Side-chain swaps in a minibinder against Bsp6I

The target is the type II restriction enzyme Bsp6I from Bacillus sp.

Target sequence: MALHDFVKIDKSRFEDAVKAYFLWKELNALIKNSHNRGINFPETISETLLCAAMGFELNRGTGGDAREPKTQAIIESKATSNWDRDTTSFSPSENFDALYFLRLNQRDDELYIYNTGINSDDLKSIQVNKTQTLGDQQAQGRRPRFSVIKFIIEANDIEPVAKVELRTKKIIKL

Starting minibinder sequence: RRRPLDPDHPRYRRYRERYPNHDAIPGPYQRALADFESALLPLFAEDDDYSDIDYLEDVYRYLRRLQ

Folding the sequences together gives this model.
Amino acid sequence: MALHDFVKIDKSRFEDAVKAYFLWKELNALIKNSHNRGINFPETISETLLCAAMGFELNRGTGGDAREPKTQAIIESKATSNWDRDTTSFSPSENFDALYFLRLNQRDDELYIYNTGINSDDLKSIQVNKTQTLGDQQAQGRRPRFSVIKFIIEANDIEPVAKVELRTKKIIKL
Amino acid sequence: RRRPLDPDHPRYRRYRERYPNHDAIPGPYQRALADFESALLPLFAEDDDYSDIDYLEDVYRYLRRLQ
């Protein structure tokens, strides 16, 4: 396995990801008819859709989720399938140049893409309780969990930079 | 160029061997899970941590607990 294996996402892979989204949604809805908890939205779907929408190259190796091809910036992505809330976790040793956040509107089948404008050092400065930053928890070997929607997107009035209309397979820059 | 997971890859074969019995999955979910898994396979890649297969294992384990 190559350390980095960055590949472009073609139309066929984008369409495969859209198909997989609707099948995930169908299974998830069947589960939630009878149970409170569904199944997580797969990273392989969200990362493929991100790369297709932004023109990023997907990493099939180690060392980040994607790369912006003009700047070589290493992209980290996080996603939530719930529009109103998230509990997003980070590893103790994340290293990235930009964090992108993917926010799914399941009612309308639209994926909204946010460029948070933060890197892995910026992430460390986030206060997770009265006495600890996110970086403090990472230094202890823990996996910090917090709401990107609340503490980054809403706190900084960040607007999405793109959306994917999954029903029409259209990518719209905002 | 994306390199999809070979269906005969030993890691995927081991997953299929550990979870060979779809009958352990409640009936209402069996067809939807099969269709979803089939749609995911083209997106999977051979990577060092096999996180795509770990995802499927987590889904199977969760569905098995539902009755």

Nothing here is measured: the structures are predicted, and changes in binding reflect how the prediction model scores each variant's interface.

Round 1 swaps L to F at position 33 and D to R at position 35, both in the binder's second helix, and the predicted effect is positive. F33 rests on target L27 as the leucine did, while R35 keeps the contact with target L23 and adds a salt bridge to E26. Removing a negative charge near that glutamate may help, although neither swap is tested alone. This variant becomes the template, the best design so far, on which further swaps are made.

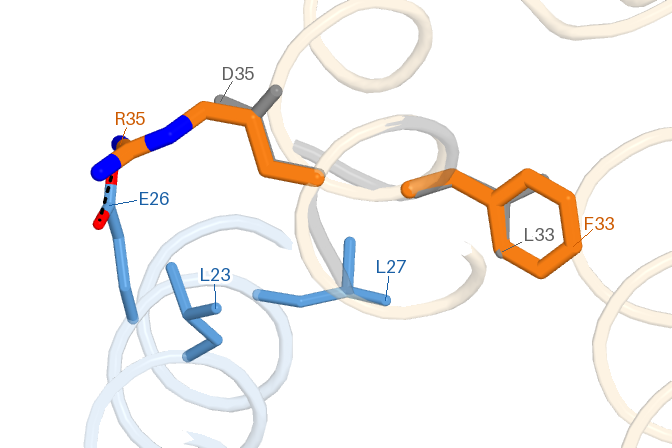
L to F at position 33 and D to R at position 35 beside target L23, E26 and L27, with old side chains gray, new ones orange and target residues blue. These views use one predicted model apiece and draw its polar contacts as dashes; the text follows the consensus of the predictions, so the two can differ.

Round 2 changes R to A at position 2 and L to I at position 63, and computed binding goes down. In the binder's N-terminal loop, alanine stays against target R13 and forms a backbone hydrogen bond with K8, but loses the salt bridge to D16. In the third helix, I63 retains target L27 and I31. The cost cannot be assigned to either swap, and both are dropped.

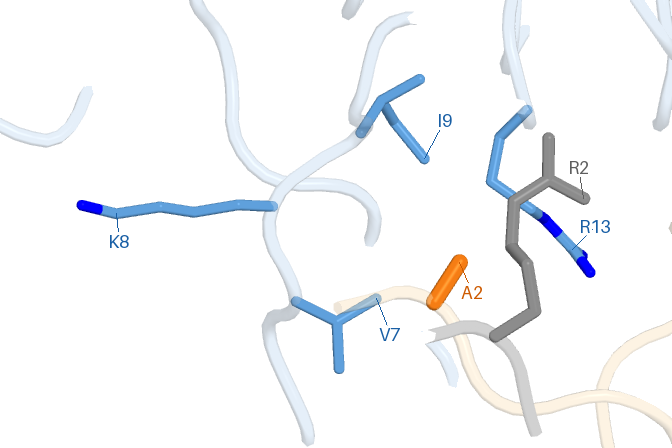
R to A at position 2 near target K8 and R13, with the old binder overlaid on the new pose.

In round 3, E to I at position 46 leaves the ranking about the same. This second-helix residue still meets target R13, and gains contact with V7 and a hydrogen bond from its backbone to R60. The additions bring no evident benefit, so the template stands.

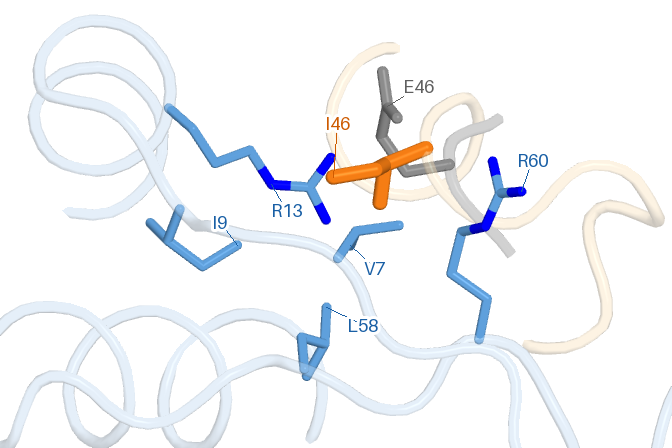
E to I at position 46, with target V7, R13 and R60.

Round 4 swaps F to V at position 36, and the variant is probably inferior by the score. From the second helix, phenylalanine spans target L23, W24, L27 and P42, whereas valine reaches only the leucines. The smaller side chain likely underfills this hydrophobic patch, and F36 stays.

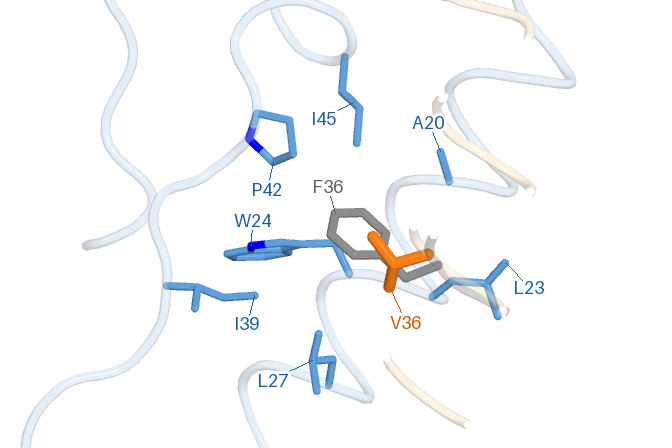
F to V at position 36, with target L23, W24, L27 and P42.

Round 5, R to Q at position 3, has essentially no predicted effect. The swap removes a positive loop charge near target R60, but glutamine finds no lasting partner. Any repulsion there seems minor, and the swap is not kept.

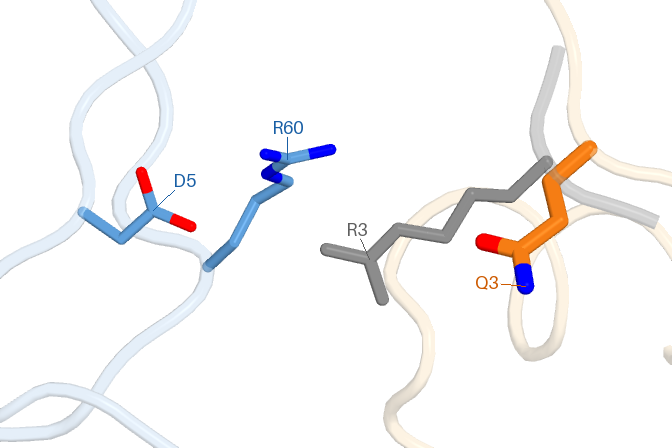
R to Q at position 3, with target D5 and R60.

Round 6 combines E to Y at position 46 with Y to F at position 55 and ranks level with the template, which is retained. Y46 loses touch with target R13. In the third helix, F55 still lies against target P42 but gives up N40, including the hydrogen bond to its backbone. The tyrosine hydroxyl at position 55 thus appears dispensable in this pairing.

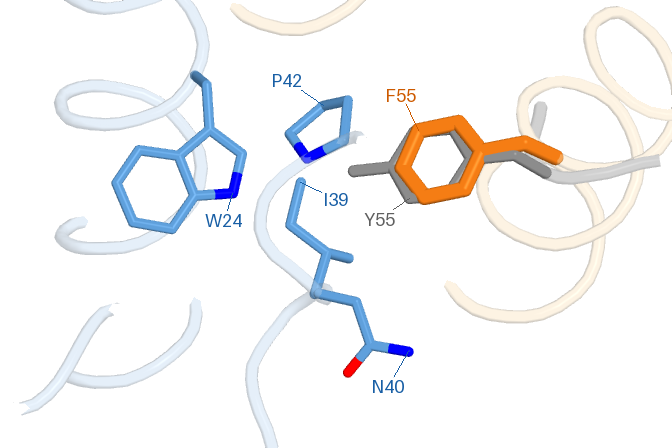
Y to F at position 55, with target N40 and P42.

Round 7 swaps A to M at position 32 and F to L at position 36, and the variant ranks lower. Methionine extends the second helix's contact from target L27 to E26 and L30, while L36 keeps target L23 and W24 but loses L27 and P42. Poorer filling at position 36 would agree with the valine result, though M32 may also contribute. Neither is carried forward.

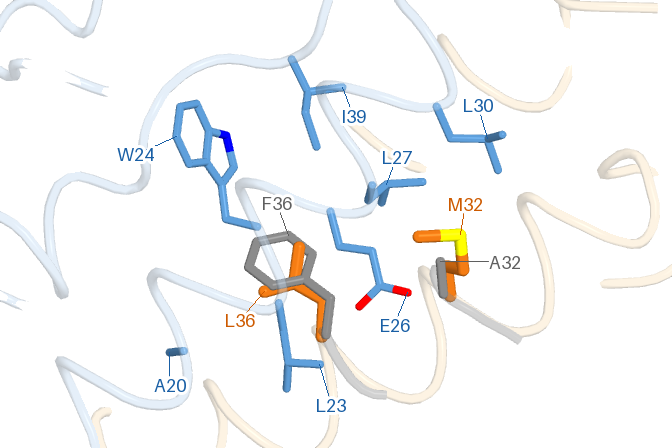
A to M at position 32 and F to L at position 36, with target L23, W24, E26, L27 and L30.

In round 8, E to G at position 46 and R to Q at position 65 leave computed binding about where it was. Glycine trades contact with target R13 for a backbone hydrogen bond to R60. Q65, in the third helix, removes a positive charge near target R37 but makes no stable contact. Neither original side chain seems essential, and the template is unchanged.

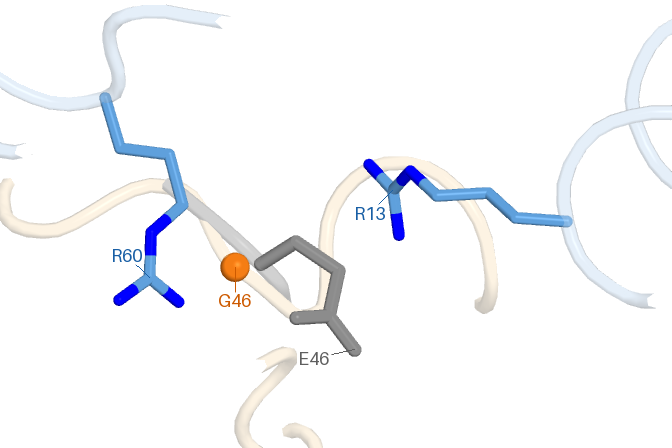
E to G at position 46, with target R13 and R60.

Round 9 changes R to E at position 2 and Y to W at position 62, with a negative predicted effect. E2 loses target R13 and the salt bridge to D16, and sits near the similarly charged D10. In the third helix, W62 keeps target R37 and adds a hydrogen bond to the G38 backbone, but loses I39. Charge repulsion is a plausible cause, though not an isolated one, and both swaps are discarded.

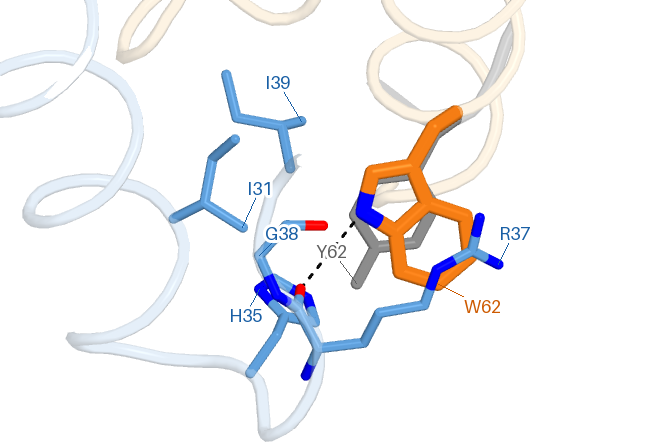
Y to W at position 62, with target R37, G38 and I39.

Round 10 swaps R to H at position 2 and Y to H at position 62, and the ranking hardly moves. H2 only grazes target D16, while H62 makes the same contacts as the tryptophan did. This suggests that the loop's salt bridge is optional and that the acidic E2 was the larger problem in round 9. The template stays.

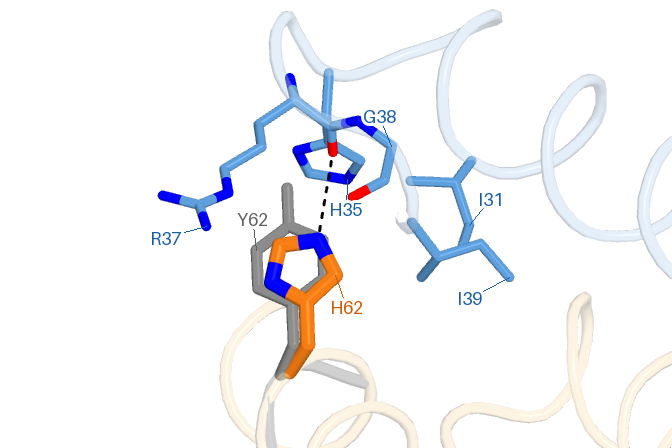
Y to H at position 62, with target R37, G38 and I39.

In round 11, F to M at position 44, computed binding goes up. Both side chains touch target T44 from the second helix, so the direct contacts do not explain the gain. Flexible methionine may let neighboring parts settle differently: binder R3 gains a salt bridge to target D5, and binder E46 gains one to target R60. M44 enters the template.

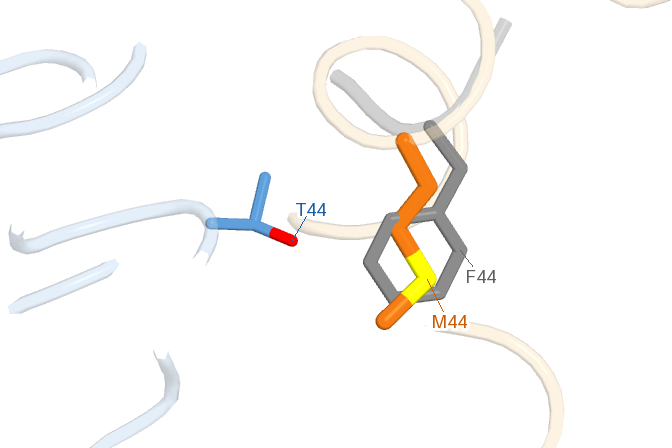
F to M at position 44, with target T44.

Round 12 swaps V to T at position 59, and the predicted effect is neutral. Threonine resembles valine in shape and preserves this third-helix contact with target I39. Binder R35 loses its salt bridge to target E26 without evident cost. V59 is retained.

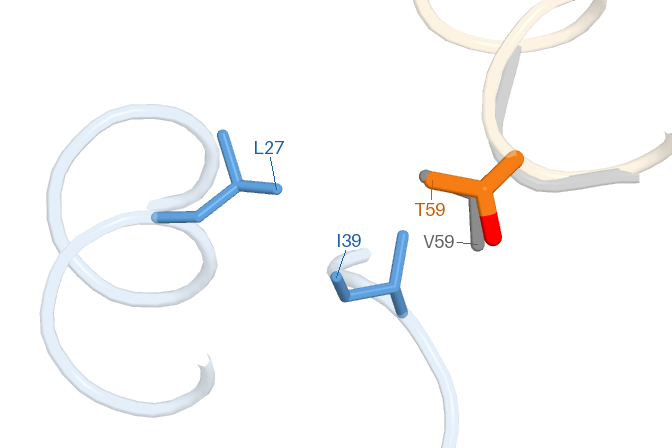
V to T at position 59, with target L27 and I39.

Round 13 pairs R to L at position 35 with Y to W at position 62 and is comparable to the template by the score. Leucine keeps target L23 but cannot bridge to E26, and W62 now only brushes target I31 and the loop from R37 to I39. The result fits the idea that avoiding an acid at position 35 matters more than the salt bridge. Neither swap is adopted.

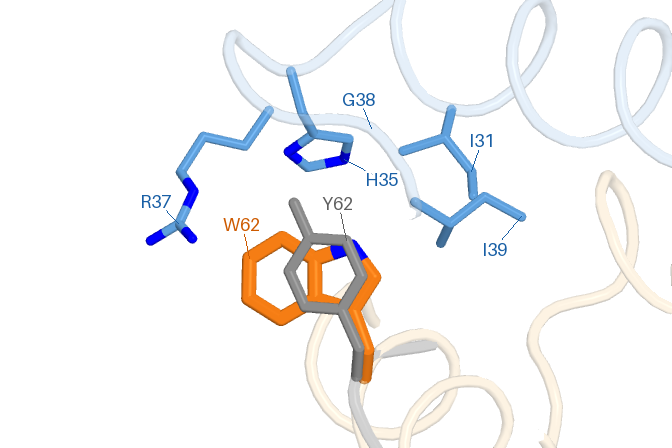
Y to W at position 62, with target I31, R37, G38 and I39.

Round 14 changes F to M at position 36 and L to W at position 43, with little change in computed binding. M36 loses target P42 but covers L23, W24, L27 and I39, perhaps filling the patch better than valine or leucine. Further along the helix, W43 keeps target D16, A17 and T44, adding I45 and a hydrogen bond to T48. The pair is tolerated but not kept.

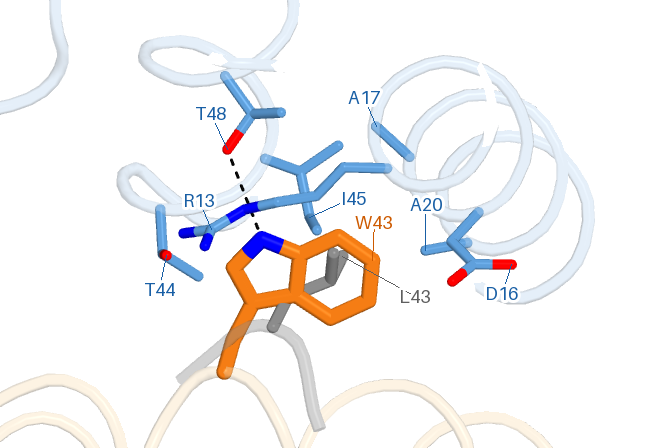
L to W at position 43, with target D16, A17, T44, I45 and T48.

In round 15, F to M at position 33 and A to F at position 39 give a similar rank. M33 still meets target L27, and F39 spreads from target A20 to K19 and L23. This part of the second helix appears to have room for a ring, but the pair offers no net gain and the template stands.

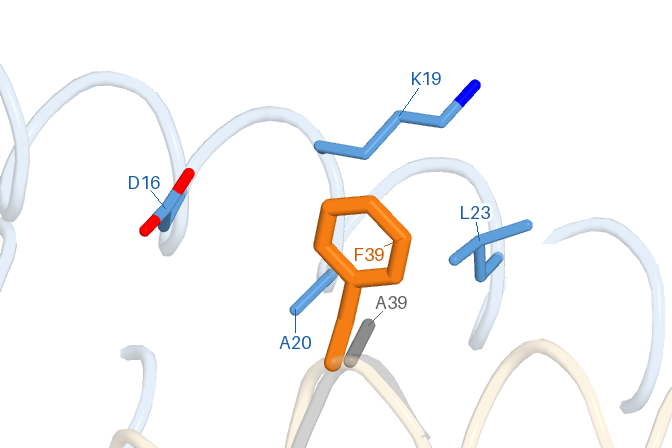
A to F at position 39, with target K19, A20 and L23.

Round 16, D to N at position 52, makes no clear difference to predicted binding. Asparagine preserves the third helix's hydrogen bond to target T44 and removes a negative charge near target E43. That charge seems to matter little, and D52 remains.

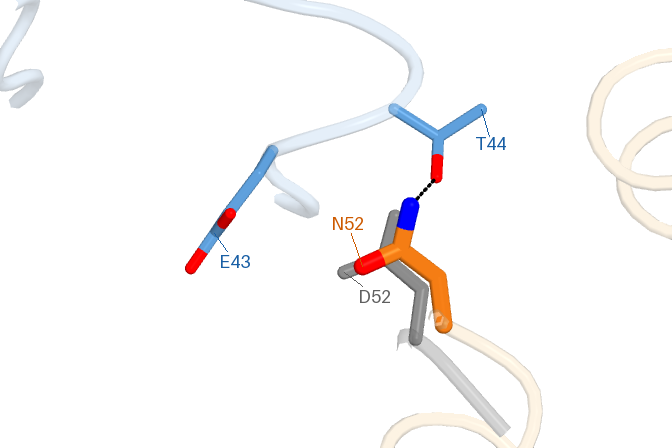
D to N at position 52, with target E43 and T44.

Round 17 swaps D to N at position 47 and D to G at position 48, and the variant ranks slightly higher. At the end of the second helix, D47 only skimmed target R60, whereas N47 hydrogen-bonds to target R13 and T48 and leans on L58. In the following loop, glycine removes a negative charge near target D5 but gives up a backbone hydrogen bond with R60. The new polar contacts or the reduced charge could explain the small gain, and both swaps join the template.

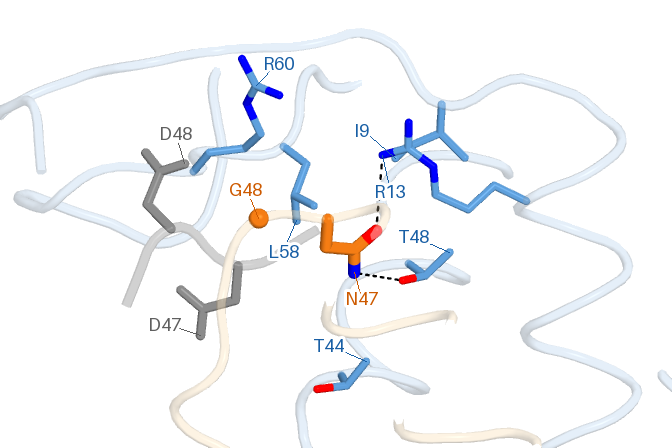
D to N at position 47 and D to G at position 48 near target R13, T48, L58 and R60, with the old binder overlaid on the new pose.

The round 17 variant, carrying F33, R35, M44, N47 and G48, is the best overall. It ranks far higher than the starting design, and its interface is predicted with confidence.

Final sequence: RRRPLDPDHPRYRRYRERYPNHDAIPGPYQRAFARFESALLPLMAENGDYSDIDYLEDVYRYLRRLQ

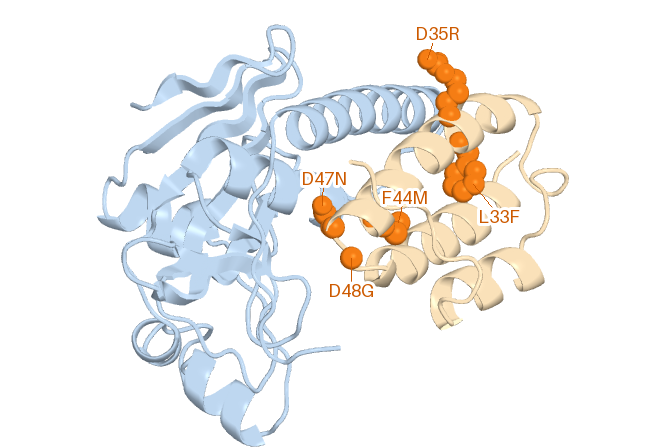
The whole final complex, with the target pale blue, the binder pale orange and side chains that differ from the start as orange spheres.

The predictions favor a binder that covers the target's hydrophobic surface with two helices. Position 36 suits a large nonpolar side chain against target L23 and W24, either phenylalanine or, in the pairing tried, methionine. Around it, binder Y29, A32, F33 and L63 cover target L27, L30 and I31, and binder L40 and L43 meet target T44 and I45. Binder Y55, V59 and Y62 line the target loop from R37 to P42 and accept some similarly shaped replacements. Methionine is favored over phenylalanine at position 44, as are the pairs F33 with R35 and, slightly, N47 with G48 over the residues they replace. The predictions argue against valine at position 36, with some doubt, and against the pairs M32 with L36, A2 with I63, and E2 with W62. Acidic side chains near target D10 or E26 may also be worth avoiding, although removing a like charge or adding a contact does not by itself ensure better computed binding.